# Reshaping a minibinder on a TIR domain protein

The binder covers a mostly helical stretch of the target's surface, edged by loops, where charged, polar and hydrophobic side chains lie close together. The target is a CD-NTase-associated protein 12/Pycsar effector TIR domain-containing protein from an unclassified Mesorhizobium, and the sequence may represent just one domain. The binder has 77 residues and meets it mainly through the first of two helices.

Target sequence: MGGGSGGSYTPINIDAITAAANERIQSAFKEERSILFVCNSADQNELQDRIKKSEALKKRPFDISTEGDAAVDKKAASAALVILFSNKSDDHSHINNAIVSASAHKKQSIYVKGDEAQTIPQYVAQFRVRTVSWSALLEILA

Starting binder: SNLTPAERAEKREYIEYKIRALKAMLENLEENLEIVAAQMAAQGDSEALRRQRRMFQRQYREKARELRAYQRELARV

Co-folded model of the target and the binder:
């Protein structure tokens, strides 16, 4: 008597969601099209240095879009993957615009939070963009 | 209107971009509302979940109103 347990919860499985997001990012990275990096200009030199030091990224064709780039929507539309980065700058308006453009064009995006970042872009949370460190990014792309 | 053909084309492209962006935001807000509803069903009602739902519903109405406004403007370009 009993056996029927209708009271169990079916919670959202965060590990499965994370794994699925990582797989989509890995699949997007394997496309031959270029990578679009997006940051505020204050973070551009650090981003370029990080790319150069990365075996996974340094040989890959890429473009960097900073604030004022009127072509960011078109660049997102033709990119394989959109990688957003912030470290020193709290001005996230360009990153937020790029998140919306990536979503509109059904492109995968991932946010890399620098060690000095005090805030994160509002649309990272709202669009559920995967947030990682540089080391975690490189593990995903390996 | 007093716009040159090139200025009219630029205005049209800008409005089309805004419409595309607003549609992406609205689709995302629909997904967020579905997630909140699933959390409420699984965990039960809470003040935090009700506040989050109200926030997304308000944003949805605001963006939907903006979308309709840009769609009307596009028809006039």
């Amino acid at each position: 008597m009993g056996g029927g347990s209708g009271g169990s919860y079916t919670p959202i499985n965060i590990d499965a969601i994370t794994a699925a997001a990582n797989e989509r990012i890995q699949s997007a990275f394997k496309e031959e099209r270029s990578i679009l990096f997006v940051c505020n200009s204050a973070d551009q030199n650090e981003l370029q240095d990080r790319i150069k030091k990365s075996e996974a990224l340094k040989k890959r064709p890429f473009d960097i879009s900073t604030e004022g780039d009127a072509a960011v929507d078109k660049k997102a539309a033709s990119a394989a993957l959109v990688i957003l980065f912030s470290n020193k700058s709290d001005d996230h308006s360009h990153i937020n615009n790029a998140i919306v453009s990536a979503s509109a064009h059904k492109k995968q995006s991932i946010y890399v939070k620098g060690d000095e970042a005090q805030t994160i872009p509002q649309y990272v949370a709202q669009f559920r963009v995967r947030t990682v460190s540089w080391s975690a990014l490189l593990e995903i792309l390996a | 209107s007093n716009l040159t053909p090139a200025e009219r084309a630029e205005k049209r492209e800008y409005i089309e971009y805004k419409i595309r962006a607003l549609k992406a935001m609205l689709e995302n807000l629909e997904e967020n509302l579905e997630i909140v509803a699933a959390q409420m069903a699984a965990q039960g009602d809470s003040e935090a979940l009700r506040r989050q739902r109200r926030m997304f519903q308000r944003q949805y109405r605001e963006k939907a109103r903006e979308l309709r406004a840009y769609q009307r403007e596009l028809a006039r370009v």

Every structure and outcome here is computed, and nothing has been measured. Each design applies one or more swaps to the binder and is compared with the current lead, initially the starting sequence.

## The middle of the first helix

What happens when p.Met25Tyr puts a ring in the middle of the first helix? The modelled interaction gets weaker. The binder's Met25 packs against the target's Val100 and Tyr123, whereas the tyrosine design has no reliable placement. Methionine can bend to fit between hydrophobic neighbours, and a rigid ring with a polar tip may fit less easily.

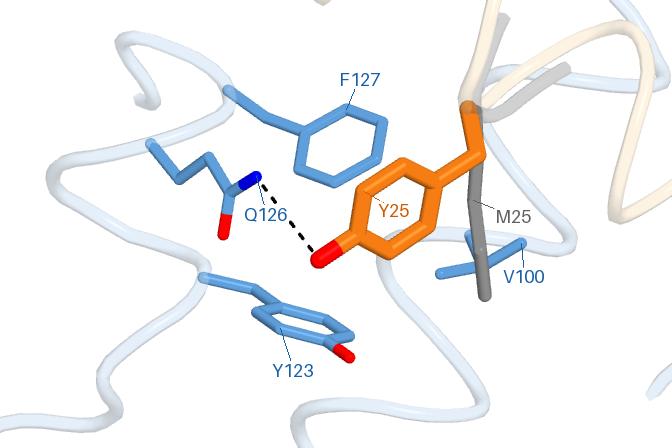
The p.Met25Tyr swap near Val100, Tyr123, Gln126 and Phe127, with the old side chain gray, the new one orange and target residues blue. Each close-up shows one of several predicted models, with close polar atoms joined by dashes; some don't hold up in repeat predictions, and the text doesn't count them.

Can a small amide stand in for a ring, as in p.Tyr17Asn? Predicted affinity falls sharply. The binder's Tyr17 lies against the target's Asp73, and with asparagine the complex becomes uncertain. The shorter side chain probably cannot cover the same surface.

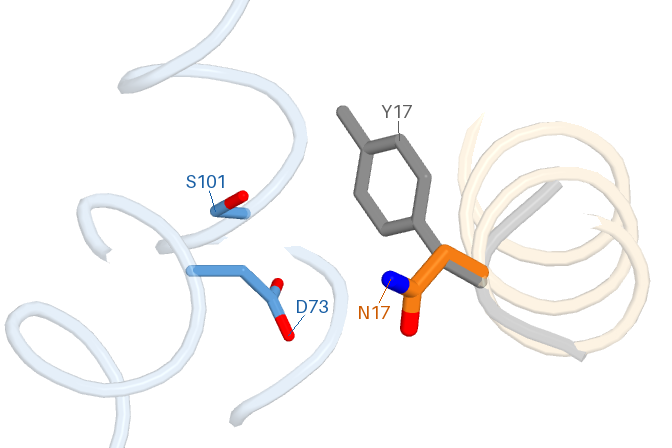
The p.Tyr17Asn variant laid onto the earlier pose, beside the target's Asp73 and Ser101.

How does the interface respond to p.Ala24Phe? This is a much poorer predicted binder. The binder's Ala24 sits against the target's Ser103 and Ala104, and no convincing arrangement emerges with phenylalanine. Where a methyl group already reaches the target, there is likely no room for a ring.

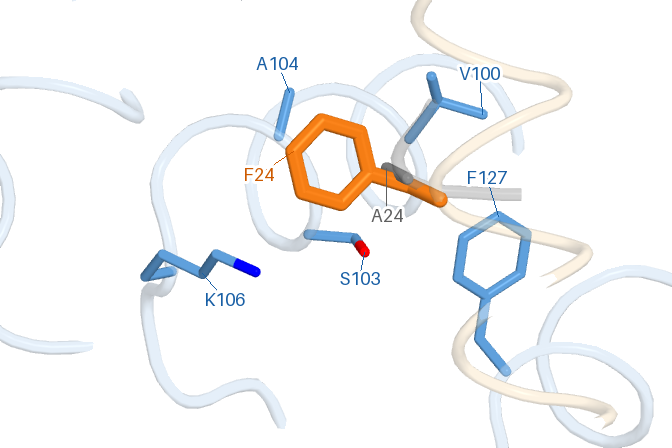
The p.Ala24Phe swap among the target's Val100, Ser103, Ala104, Lys106 and Phe127.

Does a different ring serve in p.Tyr17His? The design underperforms badly in silico. Tyrosine's packing on the target's Asp73 again gives way to an unresolved binding mode. Histidine and asparagine are both smaller and more polar than tyrosine, which suggests that this position needs a broad, long side chain.

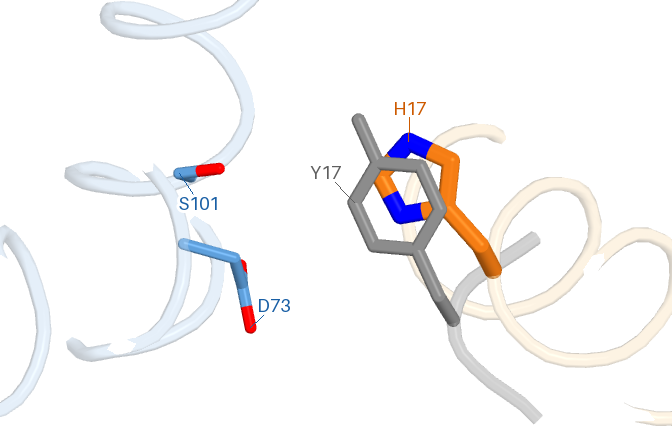
The p.Tyr17His swap beside the target's Asp73 and Ser101.

## The second helix and the polar flanks

What does removing a charge from the second helix do, in p.Glu62Gln? Predicted affinity rises, and this design becomes the current lead. Neither side chain makes lasting contact with the target. Elsewhere, the binder's Asn28 gains packing on the target's Gln126, while Met25 loses touch with the target's Tyr123. These small changes do not explain the gain.

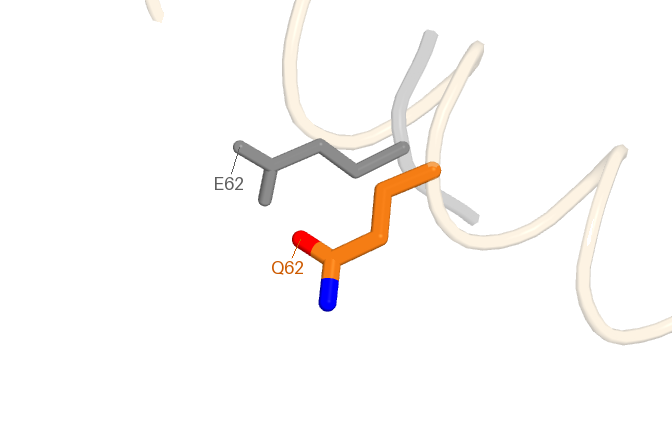
The p.Glu62Gln swap, with no target residue near enough to be drawn.

How does p.Glu13Arg + p.Glu27Phe compare? The modelled interaction gets far weaker. In the current lead, these first-helix glutamates form salt bridges, Glu13 with the target's Lys74 and Glu27 with its Lys106. The new design cannot be placed with confidence. Arginine brings a like charge toward one lysine and phenylalanine offers no charge to the other, so either could be responsible.

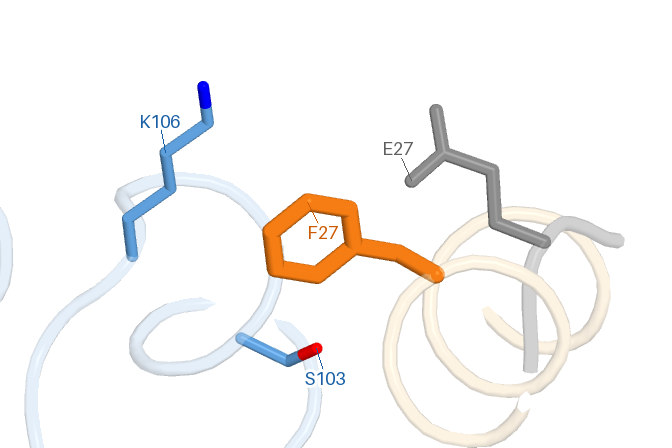
The p.Glu27Phe swap beside the target's Ser103 and Lys106.

What about a long, charged side chain, with p.Met25Arg? Predicted affinity drops steeply. The binder's Met25 rests on the target's Val100, and arginine leaves the docking in doubt. It is flexible like methionine, but burying its charge against a hydrophobic surface would be costly.

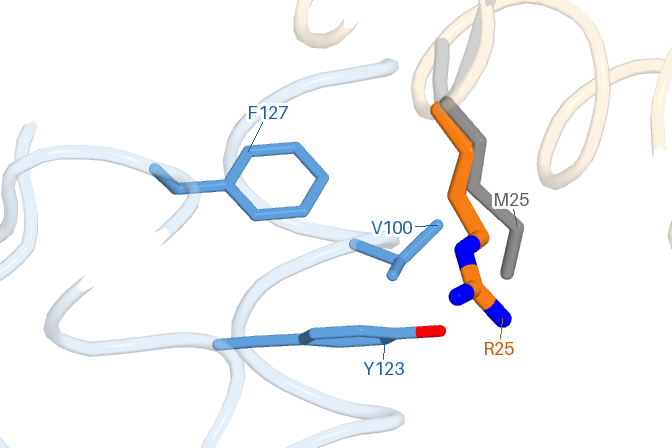
The p.Met25Arg variant laid onto the earlier pose, near the target's Val100, Tyr123 and Phe127.

Where does p.Asn32Asp + p.Leu49Gln take the design? It becomes a far poorer predicted binder, with no dependable model of the complex. The binder's Asn32 hydrogen bonds to the target's Arg128 and to the backbone of its Gln126. Aspartate might suit the arginine, but it lacks the amide that can donate a bond to a backbone carbonyl. Leu49, on the binder's second helix, has no regular partner on the target, though replacing it could affect the fold.

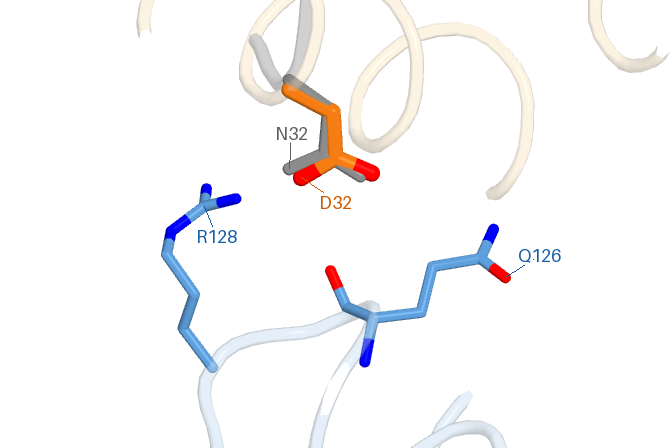
The p.Asn32Asp variant laid onto the earlier pose, beside the target's Gln126 and Arg128.

What follows from p.Arg20Glu + p.Gln52His? The pair underperforms by a wide margin in silico, and its position on the target is unclear. The binder's Arg20 forms a salt bridge with the target's Asp73 and packs on its His105, while Gln52 on the second helix holds no persistent contact. Repulsion between glutamate and Asp73 is the likelier cause, although the swaps are not tested apart.

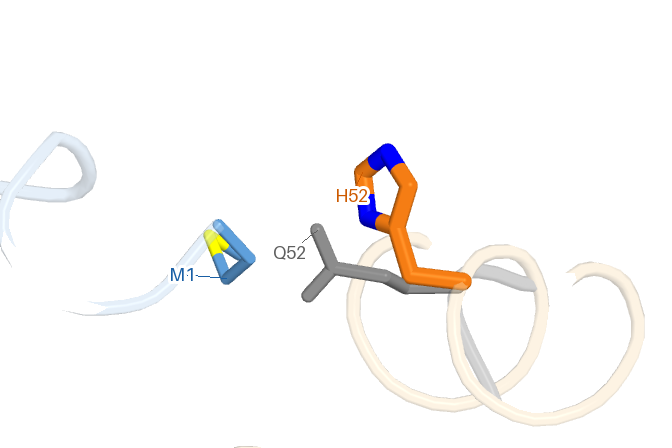
The p.Gln52His variant laid onto the earlier pose, near the target's Met1.

## The surface around the target's Val100

How do three swaps fare together in p.Ala21Phe + p.Leu22Thr + p.Glu47Pro? The modelled interaction gets much stronger, and all three are carried into the current lead. The binder's Ala21 only grazes the target's Val100, whereas Phe21 packs on both Val100 and Asn97. Nearby, the binder's Met25 picks up the target's Tyr123 and Phe127. Binder positions 22 and 47 make no sustained contact before or after. The ring plausibly fills an empty space, but the gain belongs to the set.

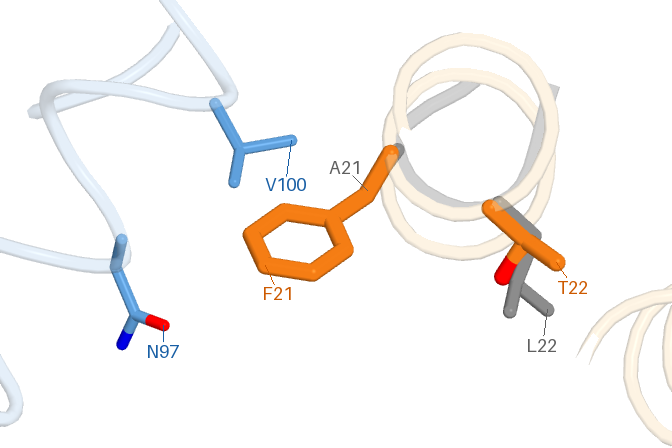
The p.Ala21Phe and p.Leu22Thr swaps near the target's Asn97 and Val100.

What is the effect of p.Met25Leu + p.Ala69Met? It outperforms the current lead in silico and takes its place. Leu25 packs on the same target residues as methionine, Val100, Tyr123 and Phe127, and the binder's Tyr17 now also reaches the target's Ala70. Position 69, on the binder's second helix, stays out of steady contact. Leucine may give similar hydrophobic cover with less flexibility to lose, though Met69 could contribute indirectly.

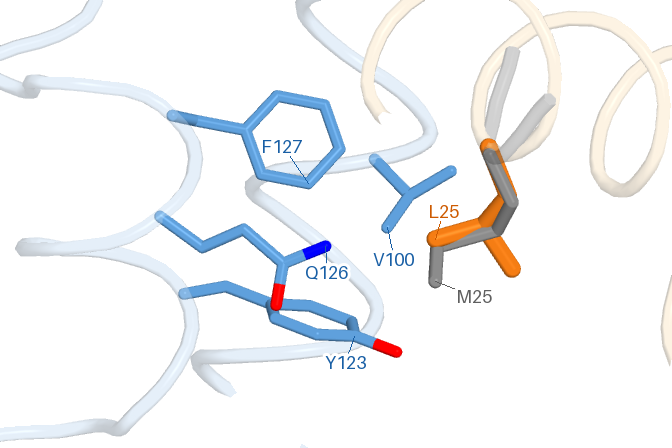
The p.Met25Leu swap among the target's Val100, Tyr123, Gln126 and Phe127.

What if both side chains shrink, in p.Phe21Leu + p.Leu25Ser? Predicted affinity falls a long way. In the current lead, Phe21 covers the target's Asn97 and Val100, and Leu25 covers its Val100, Tyr123 and Phe127. The variant finds no trustworthy fit, probably because too much nonpolar surface is gone. The share due to each swap is unknown.

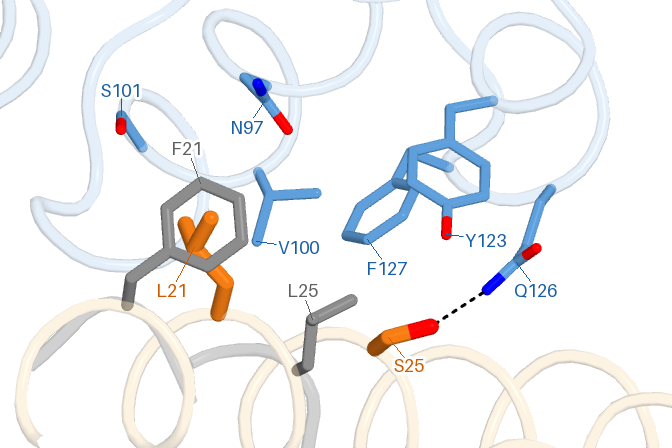
The p.Phe21Leu and p.Leu25Ser swaps facing the target's Asn97, Val100, Ser101, Tyr123, Gln126 and Phe127.

Does the hydroxyl added by p.Phe21Tyr matter? Predicted affinity is essentially unchanged, so the current lead keeps phenylalanine. Tyr21 retains the packing on the target's Asn97 and Val100 and adds a hydrogen bond to Asn97. However, the binder shifts, and its Tyr17 leaves the target's Ala70. The new bond may merely offset that loss and the cost of shedding water.

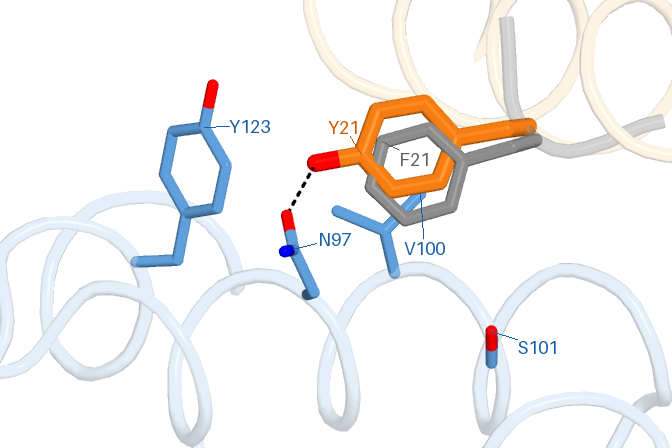
The p.Phe21Tyr swap near the target's Asn97, Val100, Ser101 and Tyr123.

How does p.Glu16Gln + p.Phe21Thr perform? It is a poorer predicted binder. Thr21 still touches the target's Val100 but no longer packs on Asn97, and binder position 16 has no stable contact in either form. As the binder moves, its Tyr17 loses the target's Ala70 and its Leu25 loses Val100, while its Glu31 gains a salt bridge with the target's Arg128. That bridge apparently cannot make up for the thinner packing.

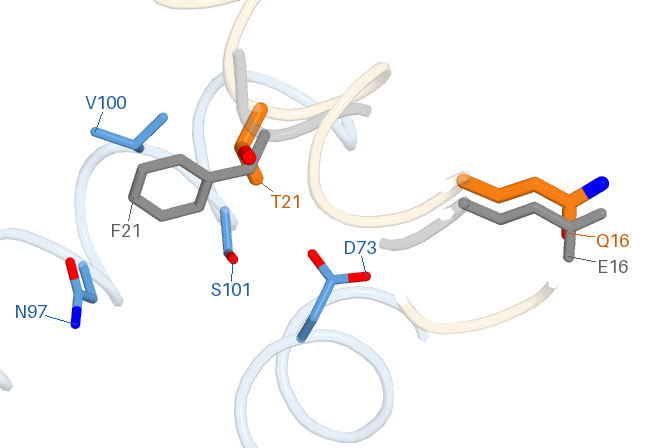
The p.Glu16Gln and p.Phe21Thr swaps near the target's Asp73, Asn97, Val100 and Ser101.

What comes of exchanging polar and nonpolar groups along the first helix, in p.Glu13Val + p.Phe21Asn + p.Asn28Val? The modelled interaction weakens greatly. Val13 gives up the salt bridge to the target's Lys74. Asn21 keeps the target's Val100 and hydrogen bonds to its Ser101, but loses Asn97. Val28 still packs on the target's Phe127, yet cannot make asparagine's hydrogen bonds to the side chain and backbone of Gln126. The binder's Tyr17 and Leu25 also part from the target's Ala70 and Val100, respectively. With losses so widespread, no single swap can be blamed.

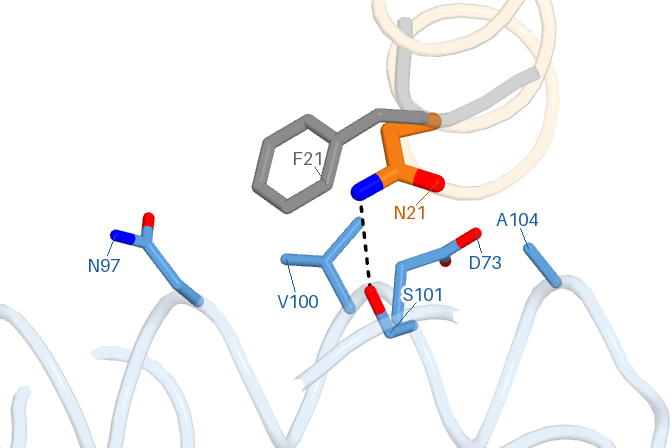
The p.Phe21Asn swap near the target's Asp73, Asn97, Val100, Ser101 and Ala104.

What do the aromatic rings of p.Arg20Tyr + p.Leu25Trp bring? The design heavily underperforms in silico and has no well-defined bound position. The binder's Arg20 pairs with the target's Asp73 and lies along its Ala104 and His105, and tyrosine cannot supply that charge. Tryptophan may also be too bulky for leucine's place against the target's Val100, Tyr123 and Phe127, consistent with the earlier tyrosine at position 25.

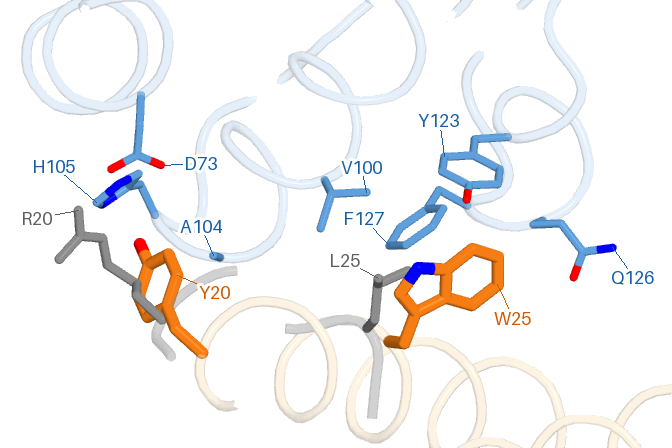
The p.Arg20Tyr and p.Leu25Trp swaps near the target's Asp73, Val100, Ala104, His105, Tyr123, Gln126 and Phe127.

## The whole interface

The best design carries p.Ala21Phe + p.Leu22Thr + p.Met25Leu + p.Glu47Pro + p.Glu62Gln + p.Ala69Met. It is a far better predicted binder than the start, and its interface is modelled with confidence.

Final binder: SNLTPAERAEKREYIEYKIRFTKALLENLEENLEIVAAQMAAQGDSPALRRQRRMFQRQYRQKARELRMYQRELARV

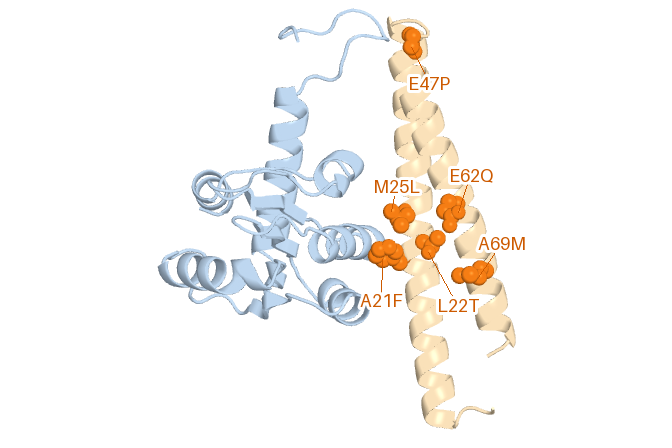
The final complex, with the target pale blue, the binder pale orange and side chains that differ from the start as orange spheres.

The predictions favor a hydrophobic centre with carefully matched sizes on the binder's first helix. Position 21 does best with phenylalanine or tyrosine over the target's Asn97 and Val100. Position 25 suits leucine or methionine against the target's Val100, Tyr123 and Phe127, and Ala24 should stay small opposite the target's Ala104. The binder's Tyr17 is worth keeping for its packing on the target's Ala70 and Asp73 and its hydrogen bond to the backbone of Asp69.

Around this centre, the models favor complementary polar groups, though these are only changed alongside other swaps. The binder's Glu13 pairs with the target's Lys74, its Arg20 with Asp73, and its Asn28 and Asn32 with Gln126. At the margins, the binder's Tyr14, Ala42 and Phe56 pack on the target's Ala70, Tyr9 and Gln126, respectively, but remain untested.

The predictions argue against large rings at binder positions 24 and 25, a charge at 25, smaller polar side chains at 17 or in place of the ring at 21, and charge reversals at 13 and 20.